Client: How does a small helical binder grip a surface that mixes leucines, methionines and glycines with charged side chains? The target is an Hpt domain-containing protein from Paracoccaceae.

The target sequence is: MTVDVLRLDAREESLLDGDMIRVLRATLGHDMSQELMEDASFQLAERLSRLEQLVADHDLPGLHRLAHGLTGLAGQVGLMQLSSVSRALADCARRGDHVAVPAVAARLVRLGEESLFSLAGFID

The starting 67-residue minibinder is: MTEEEKKEKKVKEFIEWMEKKFGQPLDERIIEVVRMMEGKMDAEDFAEYLPYFGKFLLKIYKREEAQ

Structure prediction before any mutation:
């Protein structure tokens, strides 16, 4: 996952691929792209807040669906690490891996908080 | 059905439903975003993504009507 020294300098300081945001802005224009990013931030936060309950309820189908939604939503706005960990959650939920699910979900929540903070930097 | 056929069906259903809801064709920029995400996601990710994007569009549309 971690890349060489050059990537560490550029990529470890950023959880967000700004190229995706630039594409959204070019496609939708400034105002609509801002609204999309604001809505994505809200939806990501809301969905992340439900993870702990779904884990506690042992709702693997719910976790699987929510994780796939997070994967796409995070990817849309360039949160590639968050997207990758979300896919890992979907995979372990699908497998019924009761040991991995709580661990991956906890990592997802922590990464999600950092990622949302990074996304806020692009929202006016 | 293949992965691509599943996604194409979802795109067509989404566009039809949204255009019926708005009473007008969707903006080509909106369709471009949908097609871009279709190309970046497998069918399962895409099926879970589209409802989020639809909710966003309905929110935008309602505000424009209220003005």
């Amino acid at each position: 996952m971690t890349v060489d020294v050059l990537r560490l300098d550029a990529r470890e300081e950023s959880l967000l691929d700004g190229d995706m945001i630039r594409v959204l802005r070019a496609t939708l224009g400034h105002d609509m792209s801002q609204e999309l990013m604001e809505d994505a931030s809200f939806q990501l936060a809301e969905r992340l807040s439900r993870l702990e309950q779904l884990v506690a309820d042992h709702d693997l189908p719910g976790l699987h669906r929510l994780a796939h939604g997070l994967t796409g939503l995070a990817g849309q706005v360039g949160l590639m690490q968050l997207s990758s960990v979300s896919r890992a959650l979907a995979d372990c939920a699908r497998r019924g891996d009761h040991v991995a699910v709580p661990a991956v979900a906890a990592r997802l929540v922590r990464l999600g908080e950092e990622s949302l903070f990074s996304l806020a930097g692009f929202i006016d | 059905m293949t992965e691509e056929e599943k996604k194409e069906k979802k795109v067509k259903e989404f566009i039809e439903w949204m255009e019926k809801k708005f009473g007008q064709p969707l903006d080509e920029r909106i369709i471009e975003v949908v097609r871009m995400m279709e190309g970046k996601m497998d069918a399962e990710d895409f099926a879970e993504y589209l409802p989020y994007f639809g909710k966003f569009l309905l929110k935008i549309y309602k505000r424009e009507e209220a003005q």

Consultant: It must cover the greasy parts without stranding polar groups away from water. All the structures and binding effects here are computed predictions, not laboratory measurements.

Client: The first round makes Val33Ile in the binder's second helix, and Glu48Ala and Phe56Trp in its third. On the target, Val33 touches Thr27 and Leu28, Glu48 touches His68, and Phe56 covers Met32, Glu35, Leu36 and Asp39. Is the set predicted to be neutral?

Consultant: No, it's strongly detrimental, so the starting design remains the current lead. Ile33 trades target Leu28 for Leu24, Ala48 only grazes His68, and Trp56 gains Leu28 but leaves Glu35 and Asp39. The larger side chains may shift the fit.

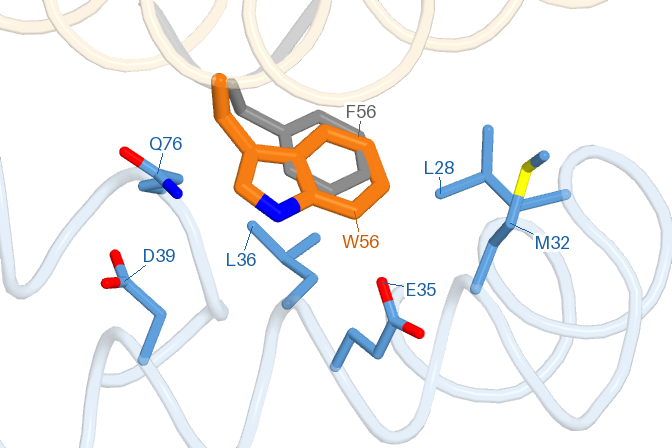
Phe56Trp near target Leu28, Met32 and Leu36, with the old side chain gray, the new one orange and target residues blue. Here and below, any dashes link polar atoms that lie close in one sampled model; the discussion ignores those that don't recur across predictions.

Client: Now Glu48Ala and Phe56Trp come with Tyr49Thr and Tyr52Ser, also in helix three. Tyr49 hydrogen-bonds to target Gln76; Tyr52 touches Leu36, Gln43 and Leu73 and bonds to Ala40's backbone. Is predicted affinity lost?

Consultant: No, it rises greatly, and this becomes the current lead. Thr49 rests on target Gly75 and Gln76, while Ser52 meets Gly72 and hydrogen-bonds to Gln76. Ala48 touches Thr71, and Trp56 keeps all the phenylalanine's partners. Smaller residues plausibly let the helix settle against the glycines, though no single change can be credited.

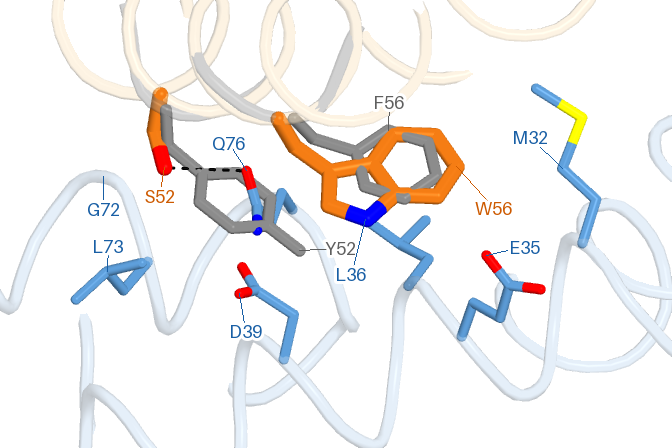
Tyr52Ser and Phe56Trp with target Met32, Leu36, Gly72 and Gln76.

Client: Next are Ile30Val, Asp42Asn and Trp56Gly. Ile30, in helix two, brushes target Leu28 and Met32; the loop residue Asp42 forms a salt bridge with Arg87; Trp56 covers the Met32 and Leu36 patch. Does predicted binding improve?

Consultant: No, it's far worse, with no reliable binding arrangement. Removing both a large ring and a charge pair probably costs too much.

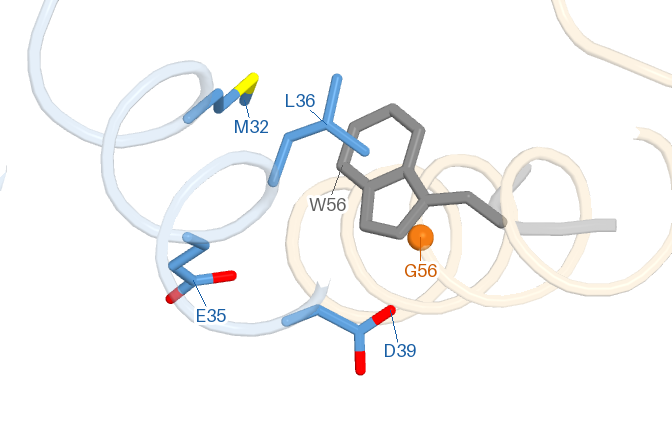
Trp56Gly beside target Met32, Glu35, Leu36 and Asp39.

Client: Take Glu44Arg, Ala48Gly, Thr49Met and Phe53Trp, all in helix three. The old residues meet target Arg87, Thr71, Gly75 and Leu36, respectively. Are these computed as neutral?

Consultant: No, they're very damaging, and the pose becomes uncertain. Arg44 would replace attraction to target Arg87 with repulsion, while Met49 and Trp53 may crowd the interface.

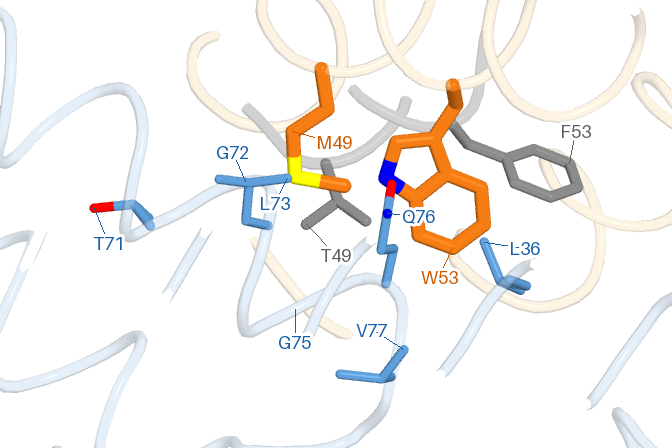
Thr49Met and Phe53Trp overlaid on the lead's pose, near target Leu36, Gly75 and Gln76.

Client: With Glu32Ser, Met37Ile and Glu44Asp, the old contacts are target Thr27 for Glu32, Met20 and Gln76 for Met37, and Arg87 for Glu44. Does modelled affinity fall?

Consultant: No, it's roughly preserved, and the current lead stays. Ser32 and Ile37 only skim target Thr27 and Met20, but Asp44 keeps the salt bridge. Those two helix-two side chains seem to tolerate trimming.

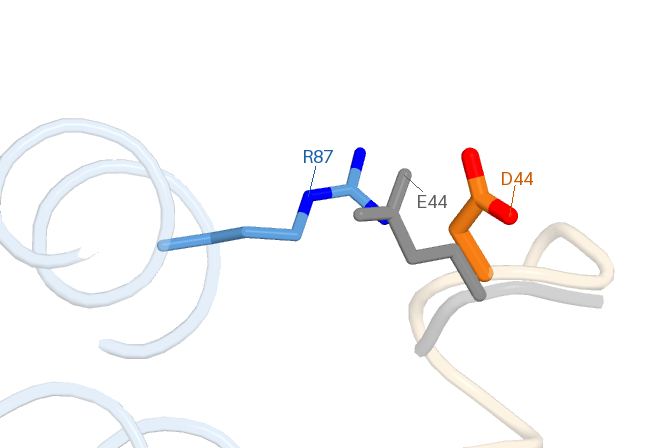
Glu44Asp with target Arg87.

Client: What about Glu32Lys, Thr49Gln and Phe53Leu? Glu32 leans on target Thr27, Thr49 on Gly75 and Gln76, and Phe53 on Leu36. Is better binding expected?

Consultant: No, much worse, and the binder cannot be placed with confidence. Glutamine may fit poorly by the target's glycine, and leucine offers less surface than phenylalanine.

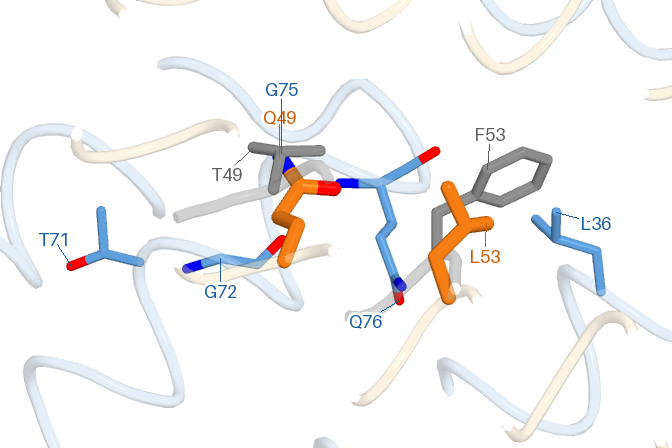
Thr49Gln and Phe53Leu near target Leu36, Gly75 and Gln76.

Client: Consider Arg29Lys, Met36Ala, Asp45Glu and Trp56Phe. From helix two, Arg29 touches target Thr27, and Met36 touches Met20, Val23 and Leu24. Asp45 pairs with Arg87, and Trp56 lies across Met32 and Leu36. Is the predicted effect neutral?

Consultant: No, it's detrimental. Lys29 and Phe56 keep their partners, but Ala36 retains only target Val23, and Glu45 loses the salt bridge. Reduced hydrophobic cover is a plausible cause.

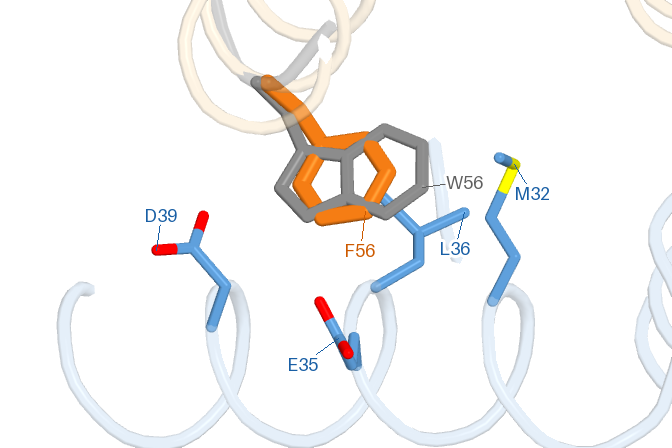
Trp56Phe against target Met32, Glu35, Leu36 and Asp39.

Client: Then come Glu32Asp, Ile60Leu and Arg63Ala. Glu32 touches target Thr27; late in helix three, Ile60 grazes Glu35 and Arg63 forms a salt bridge with it. Does the variant lose predicted affinity?

Consultant: Yes, a great deal, and no dependable pose emerges. The other changes are conservative, so the missing charge at binder position 63 is the natural suspect.

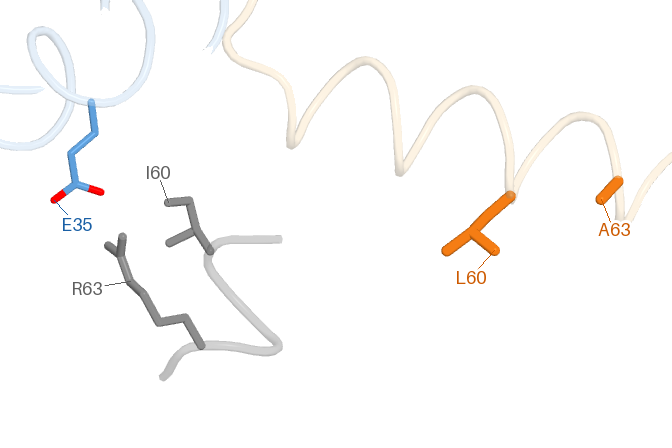
Ile60Leu and Arg63Ala overlaid on the lead's pose, beside target Glu35.

Client: This round makes Glu44Val, Asp45Leu and Phe53Met. Both acids pair with target Arg87, and Phe53 touches Leu36. Do they improve modelled binding?

Consultant: No, it's far worse, with the docking unresolved. Greasy side chains cannot balance the arginine's charge, and methionine may be a poor substitute for the flat ring.

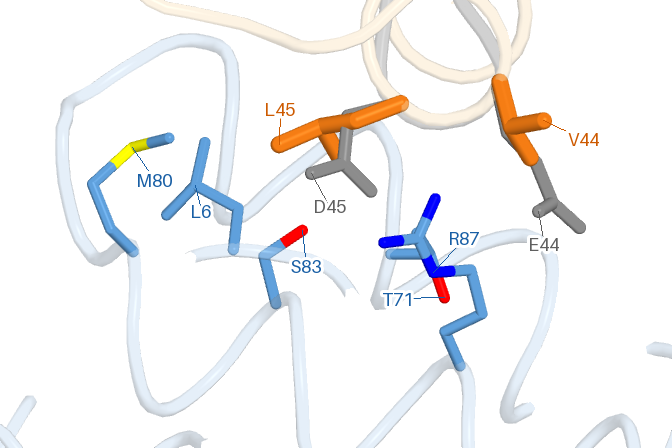
Asp45Leu and Glu44Val near target Met80, Ser83 and Arg87.

Client: How about Lys40Glu, Ser52Phe and Lys59Glu? Lys40, in helix two, pairs with target Asp17, and Lys59, in helix three, with Asp39. Ser52 sits on Gly72 and bonds to Gln76. Is the computed result neutral?

Consultant: No, it's severely detrimental, without a trustworthy pose. Both salt bridges would become acid facing acid, and phenylalanine may no longer fit where serine sits.

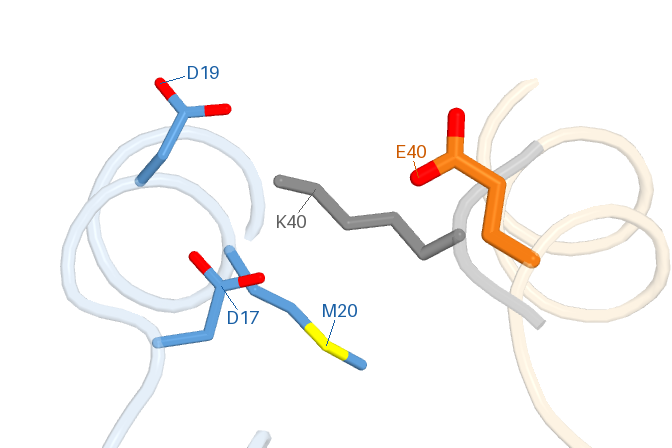
Lys40Glu overlaid on the lead's pose, near target Asp17, Asp19 and Met20.

Client: Now Ile30Val and Glu44Arg are combined with Asp45Thr. Ile30 lightly touches target Leu28 and Met32, and both acids engage Arg87. Is a loss of affinity predicted?

Consultant: Yes, a large one, and the binder's placement is unclear. Target Arg87 would lose two acidic partners and gain a positive neighbour, which likely explains it.

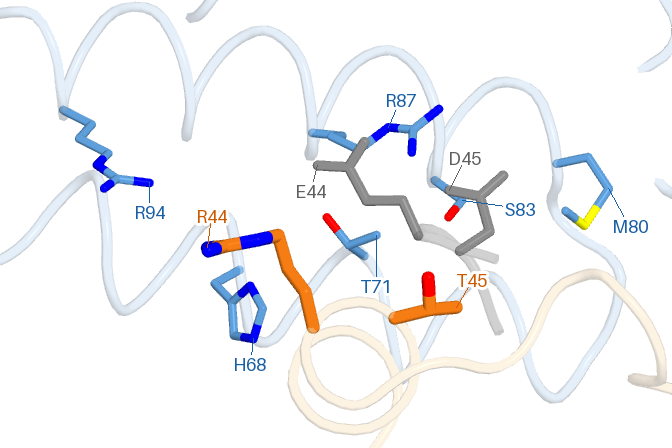
Glu44Arg and Asp45Thr overlaid on the lead's pose, around target His68, Arg87 and Arg94.

Client: Next are Glu16Ala, Val33Ile and Met37Tyr. Glu16, in helix one, has no steady target contact. Val33 touches target Leu24, Thr27 and Leu28, and Met37 touches Met20 and Gln76. Does predicted binding improve?

Consultant: Yes, and all three enter the current lead. Ala16 stays clear, Ile33 keeps the same partners, and Tyr37 adds a hydrogen bond to target Gln76's backbone. Tyrosine may suit this spot by combining packing with a polar tip. Ile33 also appears in the first round's setback, so its effect may depend on its neighbours.

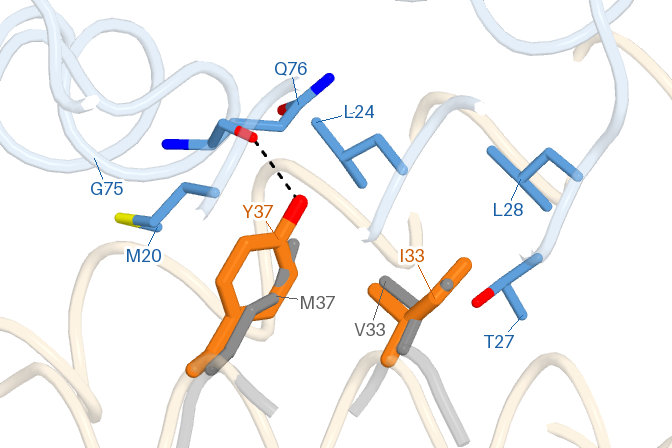
Val33Ile and Met37Tyr with target Met20, Leu24, Leu28 and Gln76.

Client: Take Lys10Leu, Asp27Ala and Arg63Lys. Binder Lys10, in helix one, and Asp27, in a loop, make no lasting target contact; Arg63 pairs with target Glu35. Are they neutral in the predictions?

Consultant: Yes, about neutral, so they aren't kept. Leu10 and Ala27 remain off the interface, and Lys63 preserves the salt bridge, suggesting that either positive side chain serves.

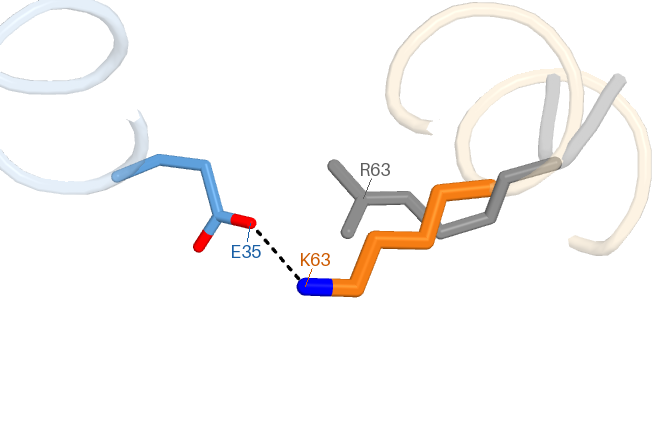
Arg63Lys with target Glu35.

Client: In helix three, we have Asp45Glu, Ala47Gly and Pro51Glu. Asp45 pairs with target Arg87, while the other two lack steady contacts. Does expected affinity drop?

Consultant: No, it rises, making this the current lead. Glu51 hydrogen-bonds to target His68, and Gly47 makes no steady contact. Glu45 only brushes Arg87 and its surroundings, and binder Glu44 loses its salt bridge too. The new bond, or removing a proline from the helix, may outweigh those losses.

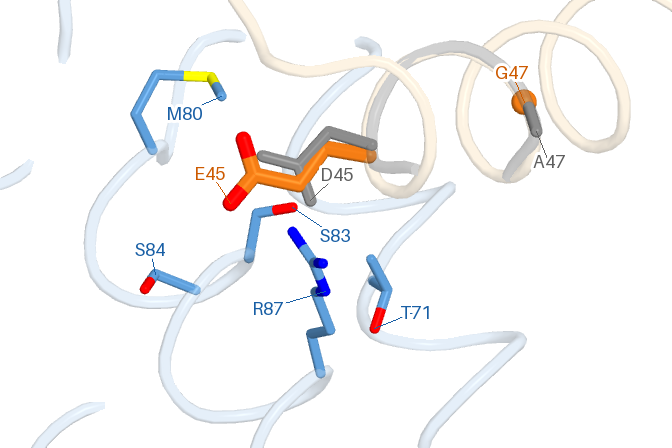
Asp45Glu and Ala47Gly with target Thr71, Met80, Ser83, Ser84 and Arg87.

Client: What of Met36Lys, Thr49Asp and Ser52Ile? Met36 covers target Met20, Val23 and Leu24; Thr49 meets Gly75 and Gln76; Ser52 meets Gly72, Leu73 and Gln76. Is binding predicted to improve?

Consultant: No, it's much worse, and no convincing complex forms. Two charges would enter closely packed, uncharged sites, while isoleucine adds bulk and removes serine's hydroxyl.

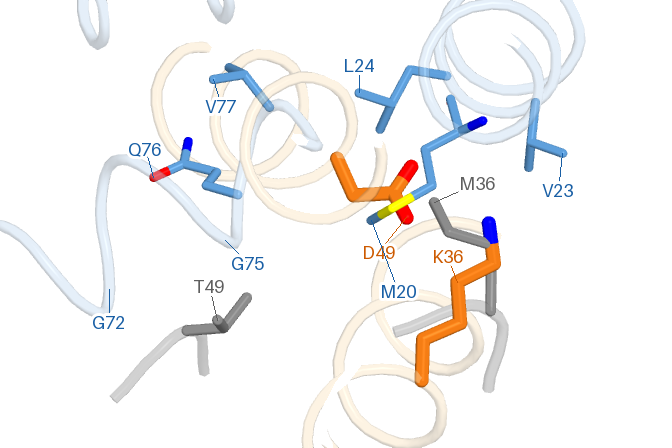
Met36Lys and Thr49Asp overlaid on the lead's pose, near target Met20, Val23, Leu24 and Gly75.

Client: Consider Arg29Ala, Ala48Asn, Ser52Ala and Trp56Phe. Arg29 touches target Thr27, Ala48 touches Thr71, Ser52 bonds to Gln76, and Trp56 now reaches Leu28 as well. Is this modelled as neutral?

Consultant: No, it's heavily detrimental. Asn48 gains a hydrogen bond to target Thr71, but Ala29 loses contact, Ala52 keeps only Gly72, and Phe56 misses Leu28. Binder Ile33 also leaves Leu24 and Leu28. One new bond apparently cannot repay that loosening.

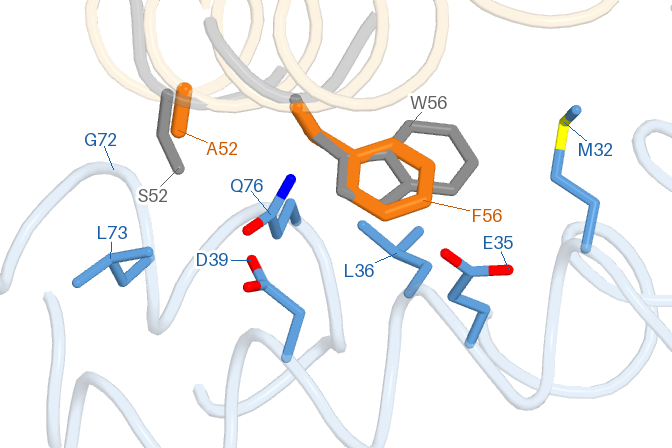
Trp56Phe and Ser52Ala with target Met32, Leu36, Gly72 and Gln76.

Client: Now Ser52Ala comes with Glu32Pro and Asp42Thr. Ser52 bonds to target Gln76, Glu32 touches Thr27, and Asp42 pairs with Arg87. Is computed affinity lost?

Consultant: Yes, sharply, leaving the pose in doubt. A hydrogen bond and a salt bridge would both go, and proline may distort helix two.

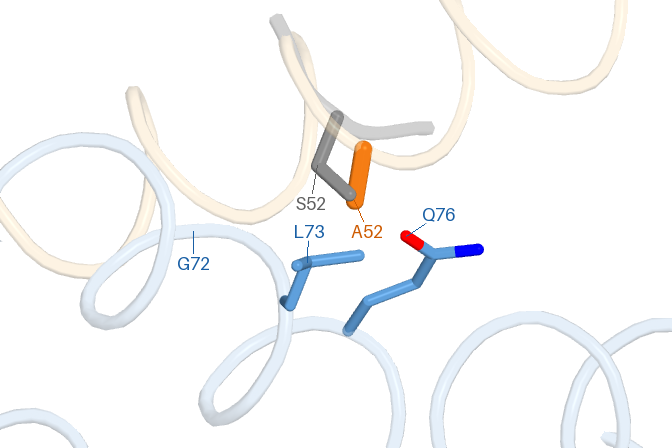
Ser52Ala overlaid on the lead's pose, beside target Gly72, Leu73 and Gln76.

Client: Then there are Asp42Met, Glu45Leu, Lys59Leu and Arg63Glu. Glu45 skims target Arg87, while Asp42, Lys59 and Arg63 pair with Arg87, Asp39 and Glu35, respectively. Do they improve predicted binding?

Consultant: No, it's far worse, with no credible pose. Erasing those salt bridges and setting Glu63 against target Glu35 probably explains the fall.

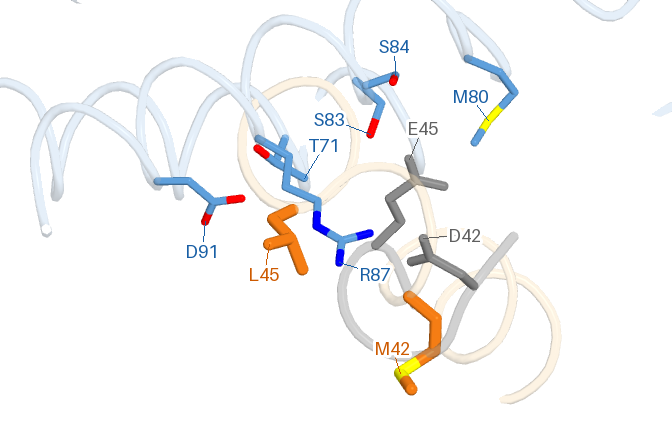
Glu45Leu and Asp42Met overlaid on the lead's pose, near target Met80, Ser83 and Arg87.

Client: Which design comes out best overall?

Consultant: The one carrying Glu16Ala, Val33Ile, Met37Tyr, Asp45Glu, Ala47Gly, Glu48Ala, Tyr49Thr, Pro51Glu, Tyr52Ser and Phe56Trp. It is predicted to bind far better than the start, with a confidently modelled interface.

Its sequence is: MTEEEKKEKKVKEFIAWMEKKFGQPLDERIIEIVRMYEGKMDAEEFGATLESFGKWLLKIYKREEAQ

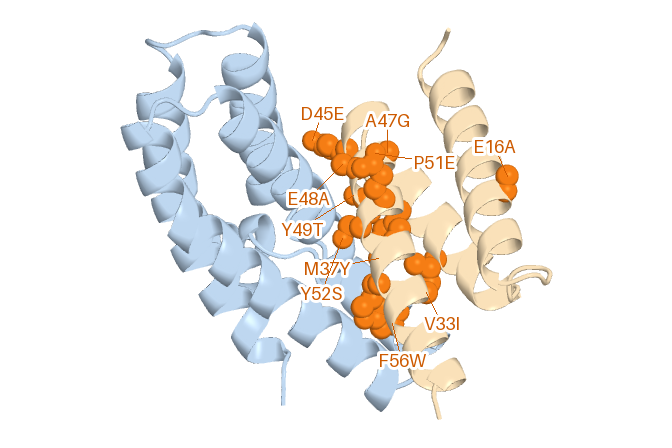
The final complex, with the target pale blue, the binder pale orange and side chains that differ from the start as orange spheres.

Client: So what does this target want from a binder?

Consultant: Changes always come in groups, so each preference is an inference. The predictions favor broad hydrophobic cover: binder Ile33 and Met36 over the target stretch from Met20 to Leu28, and Phe53 and Trp56 over Leu36, with the tryptophan extending to Leu28 and Met32. Against target Thr71, Gly72 and Gly75, they favor small residues, namely Ala48, Thr49 and Ser52. Binder Ser52 and Tyr37 supply hydrogen bonds to target Gln76, and Glu51 supplies one to His68.

Around that core, they favor complementary charges: binder Lys40 for target Asp17, Asp42 for Arg87, Lys59 for Asp39, and arginine or lysine at 63 for Glu35. They disfavor reversing or removing those charges, putting greasy or positive residues at binder positions 44 and 45, shrinking or charging the hydrophobic anchors, and crowding the target's glycines.